Binding an acidic surface on a DUF177 domain-containing protein

How can a small helical binder grip a surface crowded with carboxylates? This site on a DUF177 domain-containing protein from the Terrabacteria group mixes acidic residues with hydrophobic side chains and exposed loop backbone. Charged and polar groups are already comfortable in water, so a binder must repay whatever hydration it strips away.

Target sequence: MKILLKELKEKTSLDFTYDFQNEIKEIDDILSIKPASIQIDVNIIEEEVVLDFNVEVDMELACAKTLKPVSYHMDIREEVIFGKDEDADFMLTDYIELSDIIFGYIISEKPYTIYHPDAKKISFEEEKSPHPAFAELDTLLKK

Starting binder, 93 residues: QEDLYELVKSYKRKASDEEISIEELLEVFYELIELYDELIGGDDEETARKRSWERYFQKLAKKNGGDEKDIFLLRIIIKILIKRLRRLIRRRQ

Predicted complex (target, then binder):
């Protein structure tokens, strides 16, 4: 979902839902997602737009052991700064890609592993080649 | 610690280059992940977050060359990682 910068500047807040079901098609361990509740406070200071996101969304994740669906509630609270200054989080343009930015936060906040409450607890085992990229990178970092 | 801020800023500029290749973007990602790993000092929650980012990037890297949408999403993830890196660097000061 894009929003015009001009439209955003006319608002002090946004309150909407967004359905990420098409975006999760490429994410193996997100089995389903309900429409996300998105609240954004809009603050405009000089050449910066500061958005305070509050995102709440329910989803089902694949249990790491059994692959059974596990209910997970995600609550994201982030301040995101759009501007031309290097200290801004994103570049301020005529359009802001709200849904793609929020989806990036959903991916970043998703737990790496999750277990169904009925599953026997399993000690997390690191994958069998826990650092193949790091090992190769270390040997190449003789630079 | 200002040297770390400048390093992170240089990666942010490189990741914002509209002509960056997916290979160059992955290089930026792995350099940032290495710094992140040093800063989190073995914290379990942050290590889990790092692994989530790594899995997502590796999955996108296996796609046939990546399209513009994939590159855009990778840039978003990198900027989120940079934002978290700045928070971690600030805490150490």

All structures here are predictions, and every change in binding is a model's assessment of them rather than a measurement. Mutations are always in the binder, and each mutant is compared with the working design, the best one so far.

1. Q: Ile76, in binder helix 4, packs against the target's Phe90, Asp100 and Ile101. What does I76G do? A: The mutant is a poorer predicted binder and is dropped. Gly76 makes no lasting contact, the pose shifts, and binder Lys69 loses its salt bridge to target Asp100. The isoleucine probably anchors the helix on this hydrophobic patch, and glycine also tends to weaken helices.

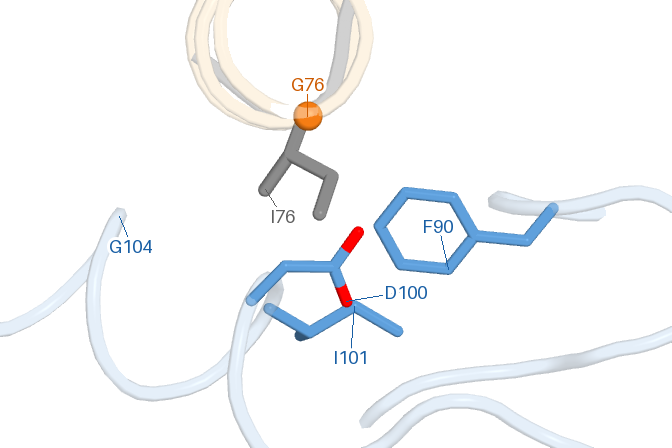
I76G beside target Phe90, Asp100, Ile101 and Gly104, with the old side chain gray, the new one orange and target residues blue. These views use one predicted model apiece and draw its polar contacts as dashes; the text counts only contacts that most of the models share.

2. Q: Arg55, in binder helix 3, pairs with target Asp29, lies near the like-charged Lys110, and both packs against Tyr112 and hydrogen-bonds to its backbone. How does R55K fare? A: Predicted binding is about the same, so arginine stays. Lys55 holds no steady contact; perhaps relief from repulsion offsets the loss.

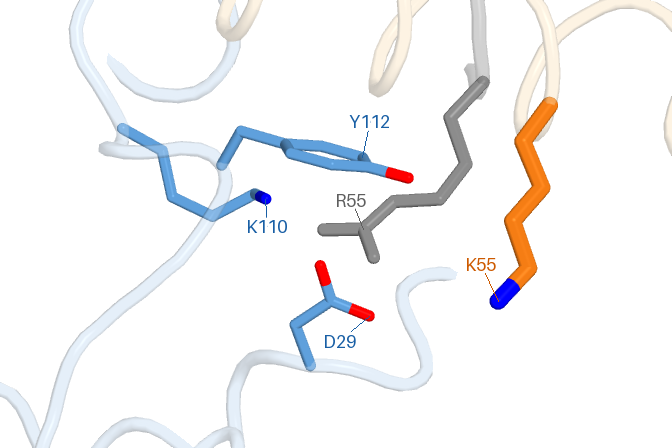
R55K with target Asp29, Lys110 and Tyr112.

3. Q: Ala48, in binder helix 3, only grazes target Tyr112. What follows from A48N? A: This is a better predicted binder and becomes the working design. Asn48 packs along the target's Pro111, Tyr112 and Thr113 and hydrogen-bonds to the backbone of the latter two, although binder Trp53 loses a hydrogen bond to target Ser108. A short amide seems well suited to this loop's exposed peptide groups.

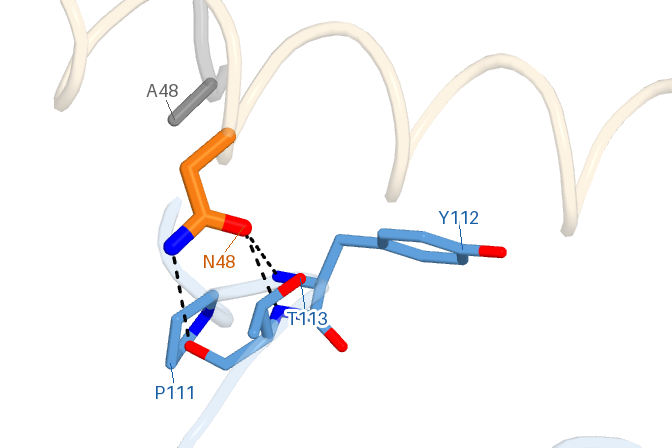
A48N with target Pro111, Tyr112 and Thr113.

4. Q: Lys9, in binder helix 1, now just brushes target Glu86. Does K9R matter? A: Predicted binding hardly moves, and lysine stays. Arg9 rests against Glu86 without forming a salt bridge, which apparently adds little.

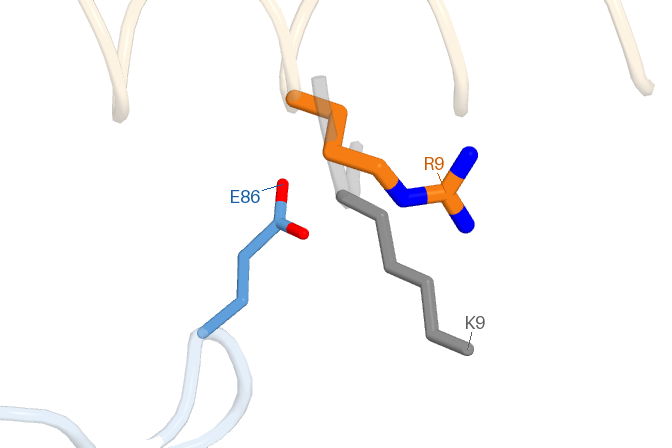
K9R with target Glu86.

5. Q: Binder Lys9 brushes target Glu86, and binder Trp53 packs against Ser108 and hydrogen-bonds to its backbone. Lys83, in helix 4, forms salt bridges with target Glu78 and Asp89 and hydrogen bonds to Tyr105 and the Glu79 backbone. What about K9Y/W53H/K83H? A: A far poorer predicted binder results, and it is discarded. Tyr9 hydrogen-bonds to Glu86 and His53 keeps only the packing on Ser108, while His83 scarcely reaches Glu78. Shorter and mostly neutral, histidine is a poor substitute for lysine among carboxylates. That is a likely cause, but the mutations are not tested separately.

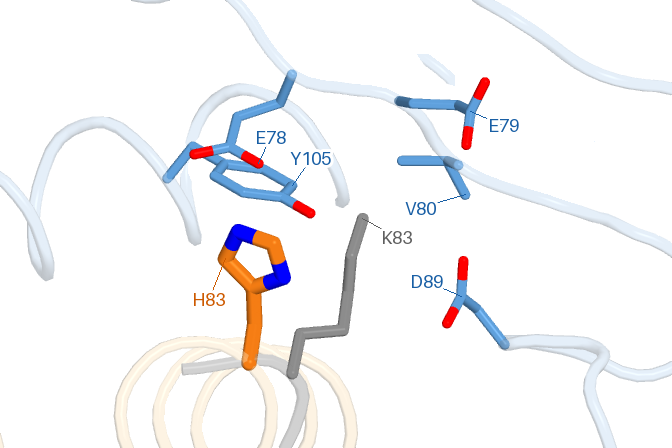
K83H with target Glu78, Glu79, Val80, Asp89 and Tyr105.

6. Q: In the current working design, binder Arg55 pairs with target Asp28 and Asp29 and packs against Asp29 and Tyr112. What does R55K do here? A: The prediction is essentially unchanged, so arginine remains. Lys55 keeps the Asp29 salt bridge and the Tyr112 packing, suggesting that either cation serves.

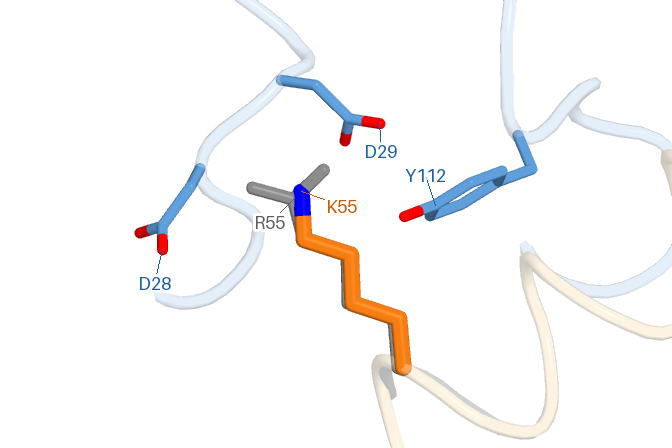
R55K with target Asp28, Asp29 and Tyr112.

7. Q: Arg86, in binder helix 4, makes only glancing contact with target Asp87. What is the effect of R86A? A: The mutant is an equivalent predicted binder and is not kept. Ala86 has no stable partner, but there was probably little to lose.

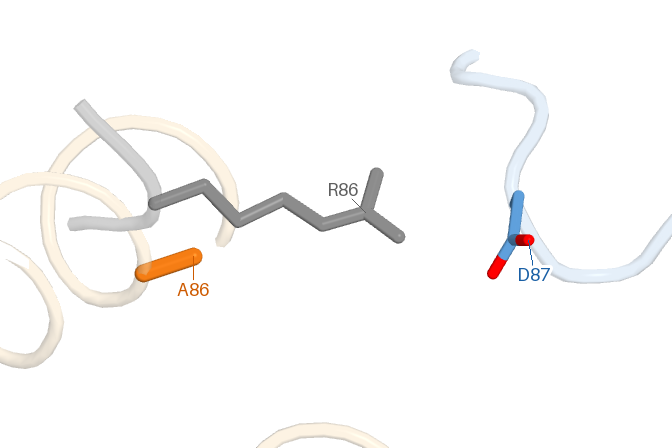
R86A with target Asp87.

8. Q: Lys12, in binder helix 1, hydrogen-bonds to the backbone of target Glu86 and Ala88. How does K12R compare? A: The two are level in predicted binding, and lysine stays. Arg12 preserves those bonds and adds packing against Glu86 and Asp87, to no evident benefit.

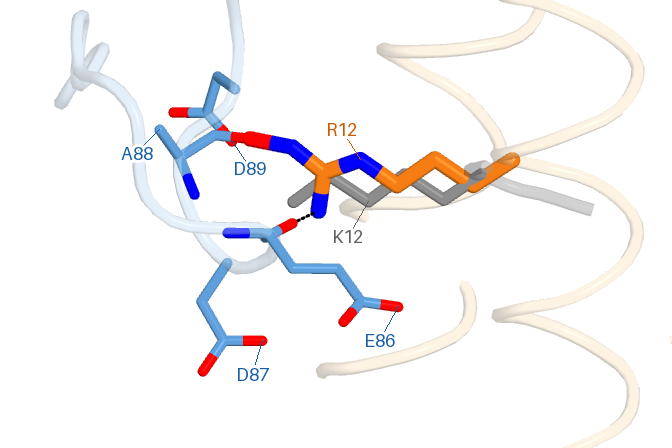
K12R with target Glu86, Asp87, Ala88 and Asp89.

9. Q: Binder Arg86 still skims target Asp87. What happens with R86K? A: Predicted binding holds steady, and the mutation is set aside. Lys86 finds no lasting contact. With alanine also tolerated, this position seems peripheral.

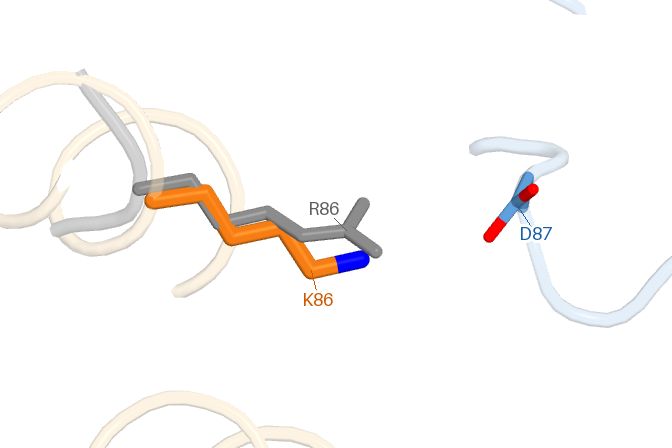
R86K with target Asp87.

10. Q: Leu60, in binder helix 3, lightly touches target Glu26. What does L60A change? A: It makes neither a better nor a poorer predicted binder, so leucine stays. Ala60 loses the touch, and neighbouring Lys59 loses its packing and backbone hydrogen bond with Glu26. These contacts appear dispensable.

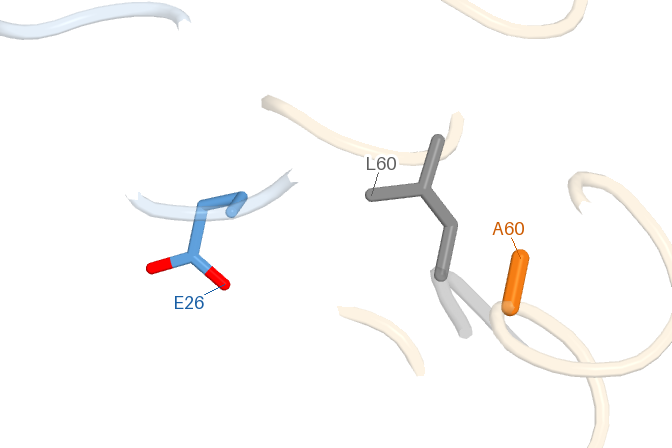
L60A with target Glu26.

11. Q: Ser16, in binder helix 1, has no steady contact with the target. What comes of S16N? A: The mutant is a better predicted binder and takes over as the working design. Asn16 just reaches target Met91, while binder Lys59 stops packing against target Glu26. The extra reach may help, but so light a contact hardly explains the gain.

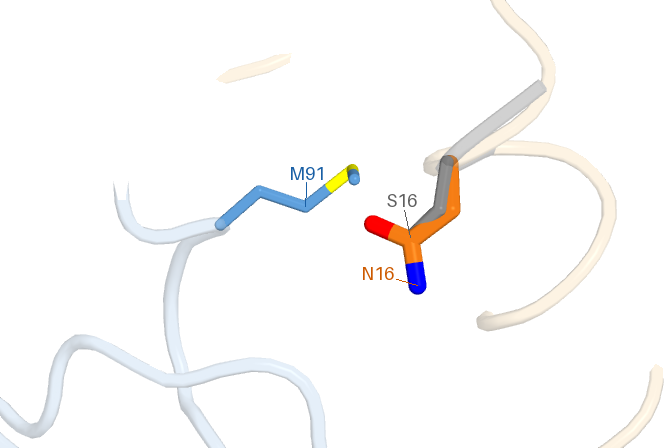
S16N with target Met91.

12. Q: Lys63, in a binder loop, forms a salt bridge with target Glu26. How does K63Q turn out? A: It gives a better predicted binder and is carried forward. Gln63 makes no persistent contact, and binder Lys59 also loses its salt bridge to target Asp28. The contacts do not explain the improvement.

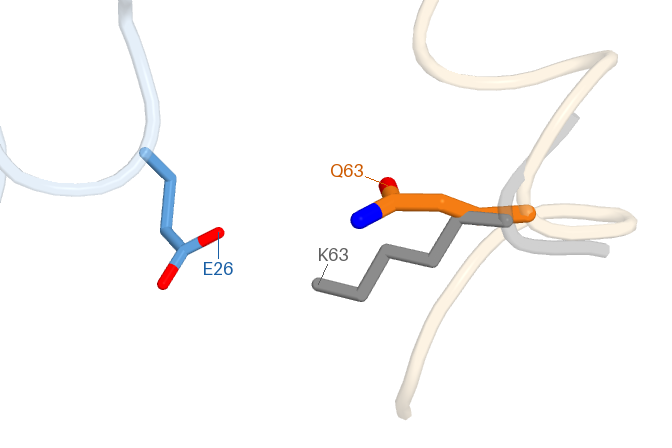
K63Q with target Glu26, the old binder laid onto the new pose.

13. Q: Tyr30, in binder helix 2, has no steady target contact. Ser52, in helix 3, hydrogen-bonds to target Lys110 and packs against Tyr112, while Arg55 pairs with Asp28 and packs against Asp29 and Tyr112. What does Y30N/S52N/R55K do? A: Together they make a better predicted binder, and all three enter the working design. Asn30 stays off the interface. Asn52 hydrogen-bonds to the backbone of target Ile107, Ser108 and Lys110, and Lys55 pairs with both Asp28 and Asp29. Binder Asn48 gives up some contact with Tyr112 and gains a bond to the Lys110 backbone. Since R55K alone was neutral in earlier designs, the Asn52 network is a plausible source of the gain, though no mutant isolates it.

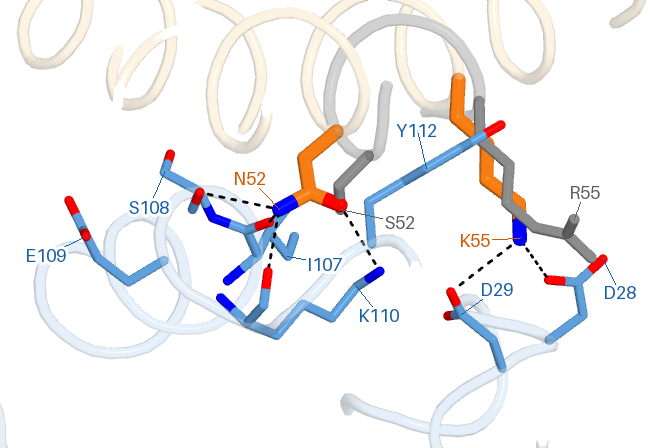
S52N and R55K with target Asp28, Asp29 and Ile107 through Lys110, plus Tyr112.

14. Q: Arg51, in binder helix 3, lies against target Tyr112. Does R51K matter? A: Predicted binding is much the same, and arginine stays. Lys51 packs there too, so either long side chain seems able to cover the ring.

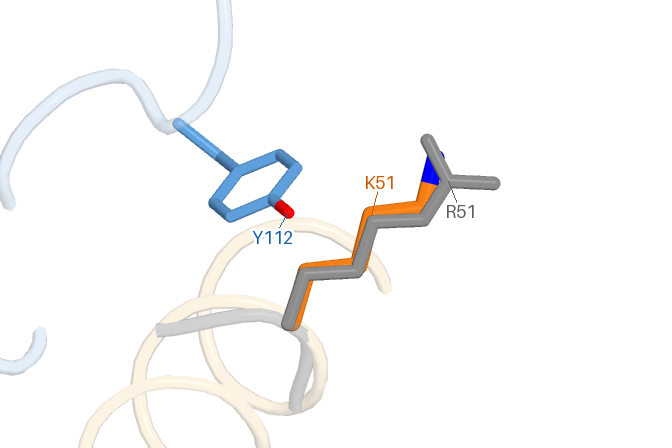
R51K with target Tyr112.

15. Q: Arg49, in binder helix 3, packs against target Glu109 and forms a salt bridge with it. What follows from R49M? A: The mutant is a far poorer predicted binder and is rejected. Met49 settles against Ser108 instead, and binder Asn52 stops packing against target Lys110. Methionine offers length without charge, probably leaving Glu109 short of a partner at the interface.

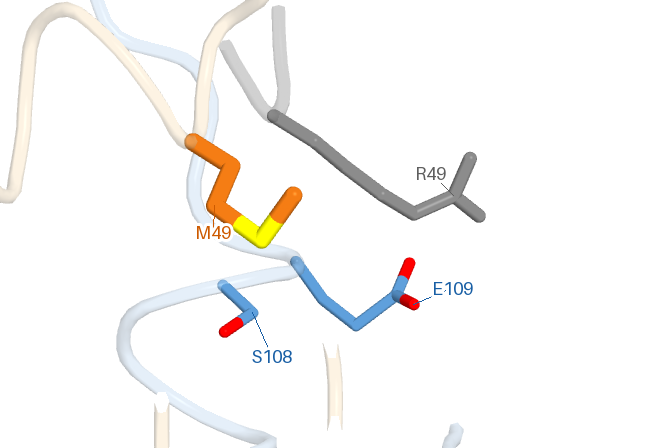
R49M with target Ser108 and Glu109.

16. Q: Phe72, in binder helix 4, rests on target Glu97 and Asp100. How does F72L fare? A: It is a comparable predicted binder, so phenylalanine remains. Leu72 covers the same residues, suggesting that the aromatic ring is unnecessary.

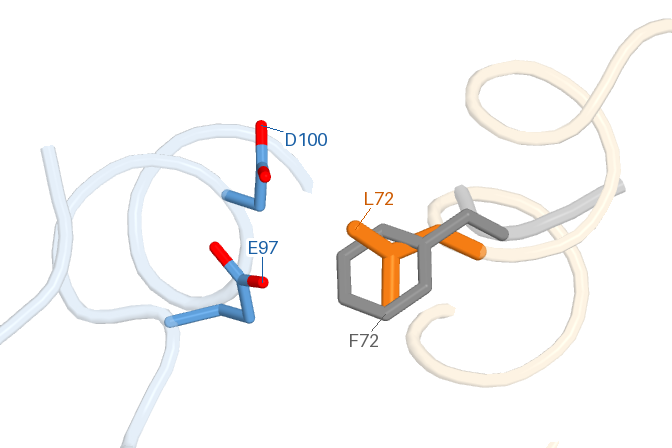
F72L with target Glu97 and Asp100.

17. Q: Binder Lys9 still only grazes target Glu86. What does K9R do in this working design? A: Again predicted binding is about even, and lysine stays. Arg9 brushes Glu86 and Asp87, apparently too loosely to count.

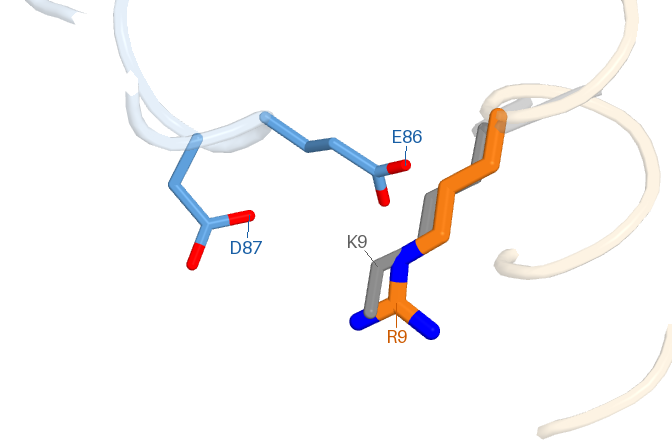
K9R with target Glu86 and Asp87.

18. Q: Binder Lys12 hydrogen-bonds to the backbone of target Glu86 and Ala88. In helix 4, Ile76 packs against target Phe90, Asp100 and Ile101, and Ile80 against Gly104 and Tyr105. What about K12F/I76A/I80V? A: The combination is a poorer predicted binder and is dropped. Phe12 trades the hydrogen bonds for packing on Glu86, Asp89, Phe90 and Met91. Val80 keeps its partners, but Ala76 touches only Asp100. Elsewhere, binder Tyr56 gains contacts while Lys59 and Arg87 lose salt bridges. Lost hydrophobic packing at position 76 would fit the I76G result, although the other mutations may contribute.

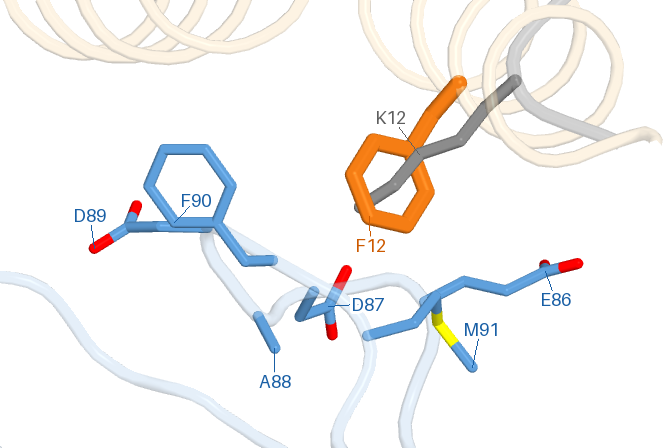
K12F with target residues Glu86 through Met91.

19. Q: Binder Lys12 still bonds to the backbone of target Glu86 and Ala88. What does K12S do? A: Predicted binding shows no clear change, and lysine is retained. Ser12 keeps the Glu86 bond, and new contacts elsewhere, including a salt bridge from binder Lys83 to target Glu78, may compensate. Positive charge seems optional here.

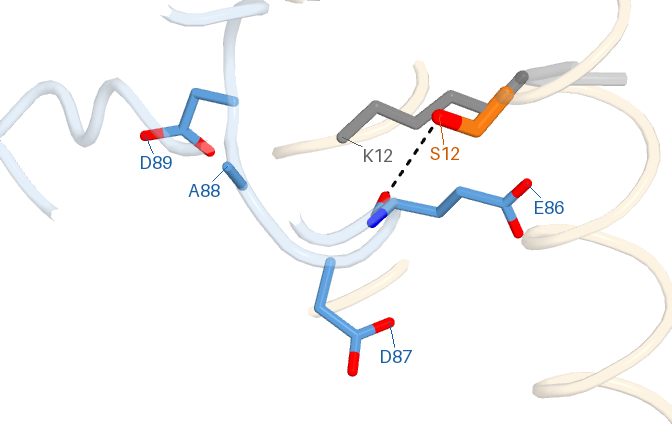
K12S with target Glu86, Asp87, Ala88 and Asp89.

The best design overall is mutant 13, carrying S16N/Y30N/A48N/S52N/R55K/K63Q. It is a far better predicted binder than the start, and its interface is modelled with confidence.

Final binder: QEDLYELVKSYKRKANDEEISIEELLEVFNELIELYDELIGGDDEETNRKRNWEKYFQKLAKQNGGDEKDIFLLRIIIKILIKRLRRLIRRRQ

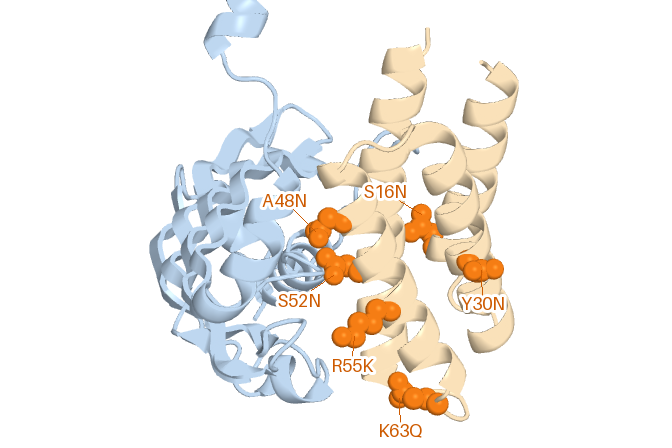
The whole final complex, with the target pale blue, the binder pale orange and side chains that differ from the start as orange spheres.

The predictions favor a binder that grips this target mainly through helices 3 and 4. Helix 4 needs a bulky hydrophobic side chain at position 76 against target Phe90 and Ile101, with Leu73, Ile77 and Ile80 packing nearby. Helix 3 does best with a cation at 49 for target Glu109 and an asparagine at 48, and probably at 52, for the backbone from target Ile107 to Tyr112. A long cation at 83 among the target's carboxylates also looks worth keeping, though that evidence comes from a combined mutant.

At the margins, the predictions favor asparagine at binder position 16 and glutamine at 63, for unclear reasons. Lysine and arginine serve about equally at 9, 12, 51, 55 and 86, and leucine can replace Phe72. Avoid shrinking Ile76, removing the charge of Arg49, or assuming that every salt bridge on an acidic target helps.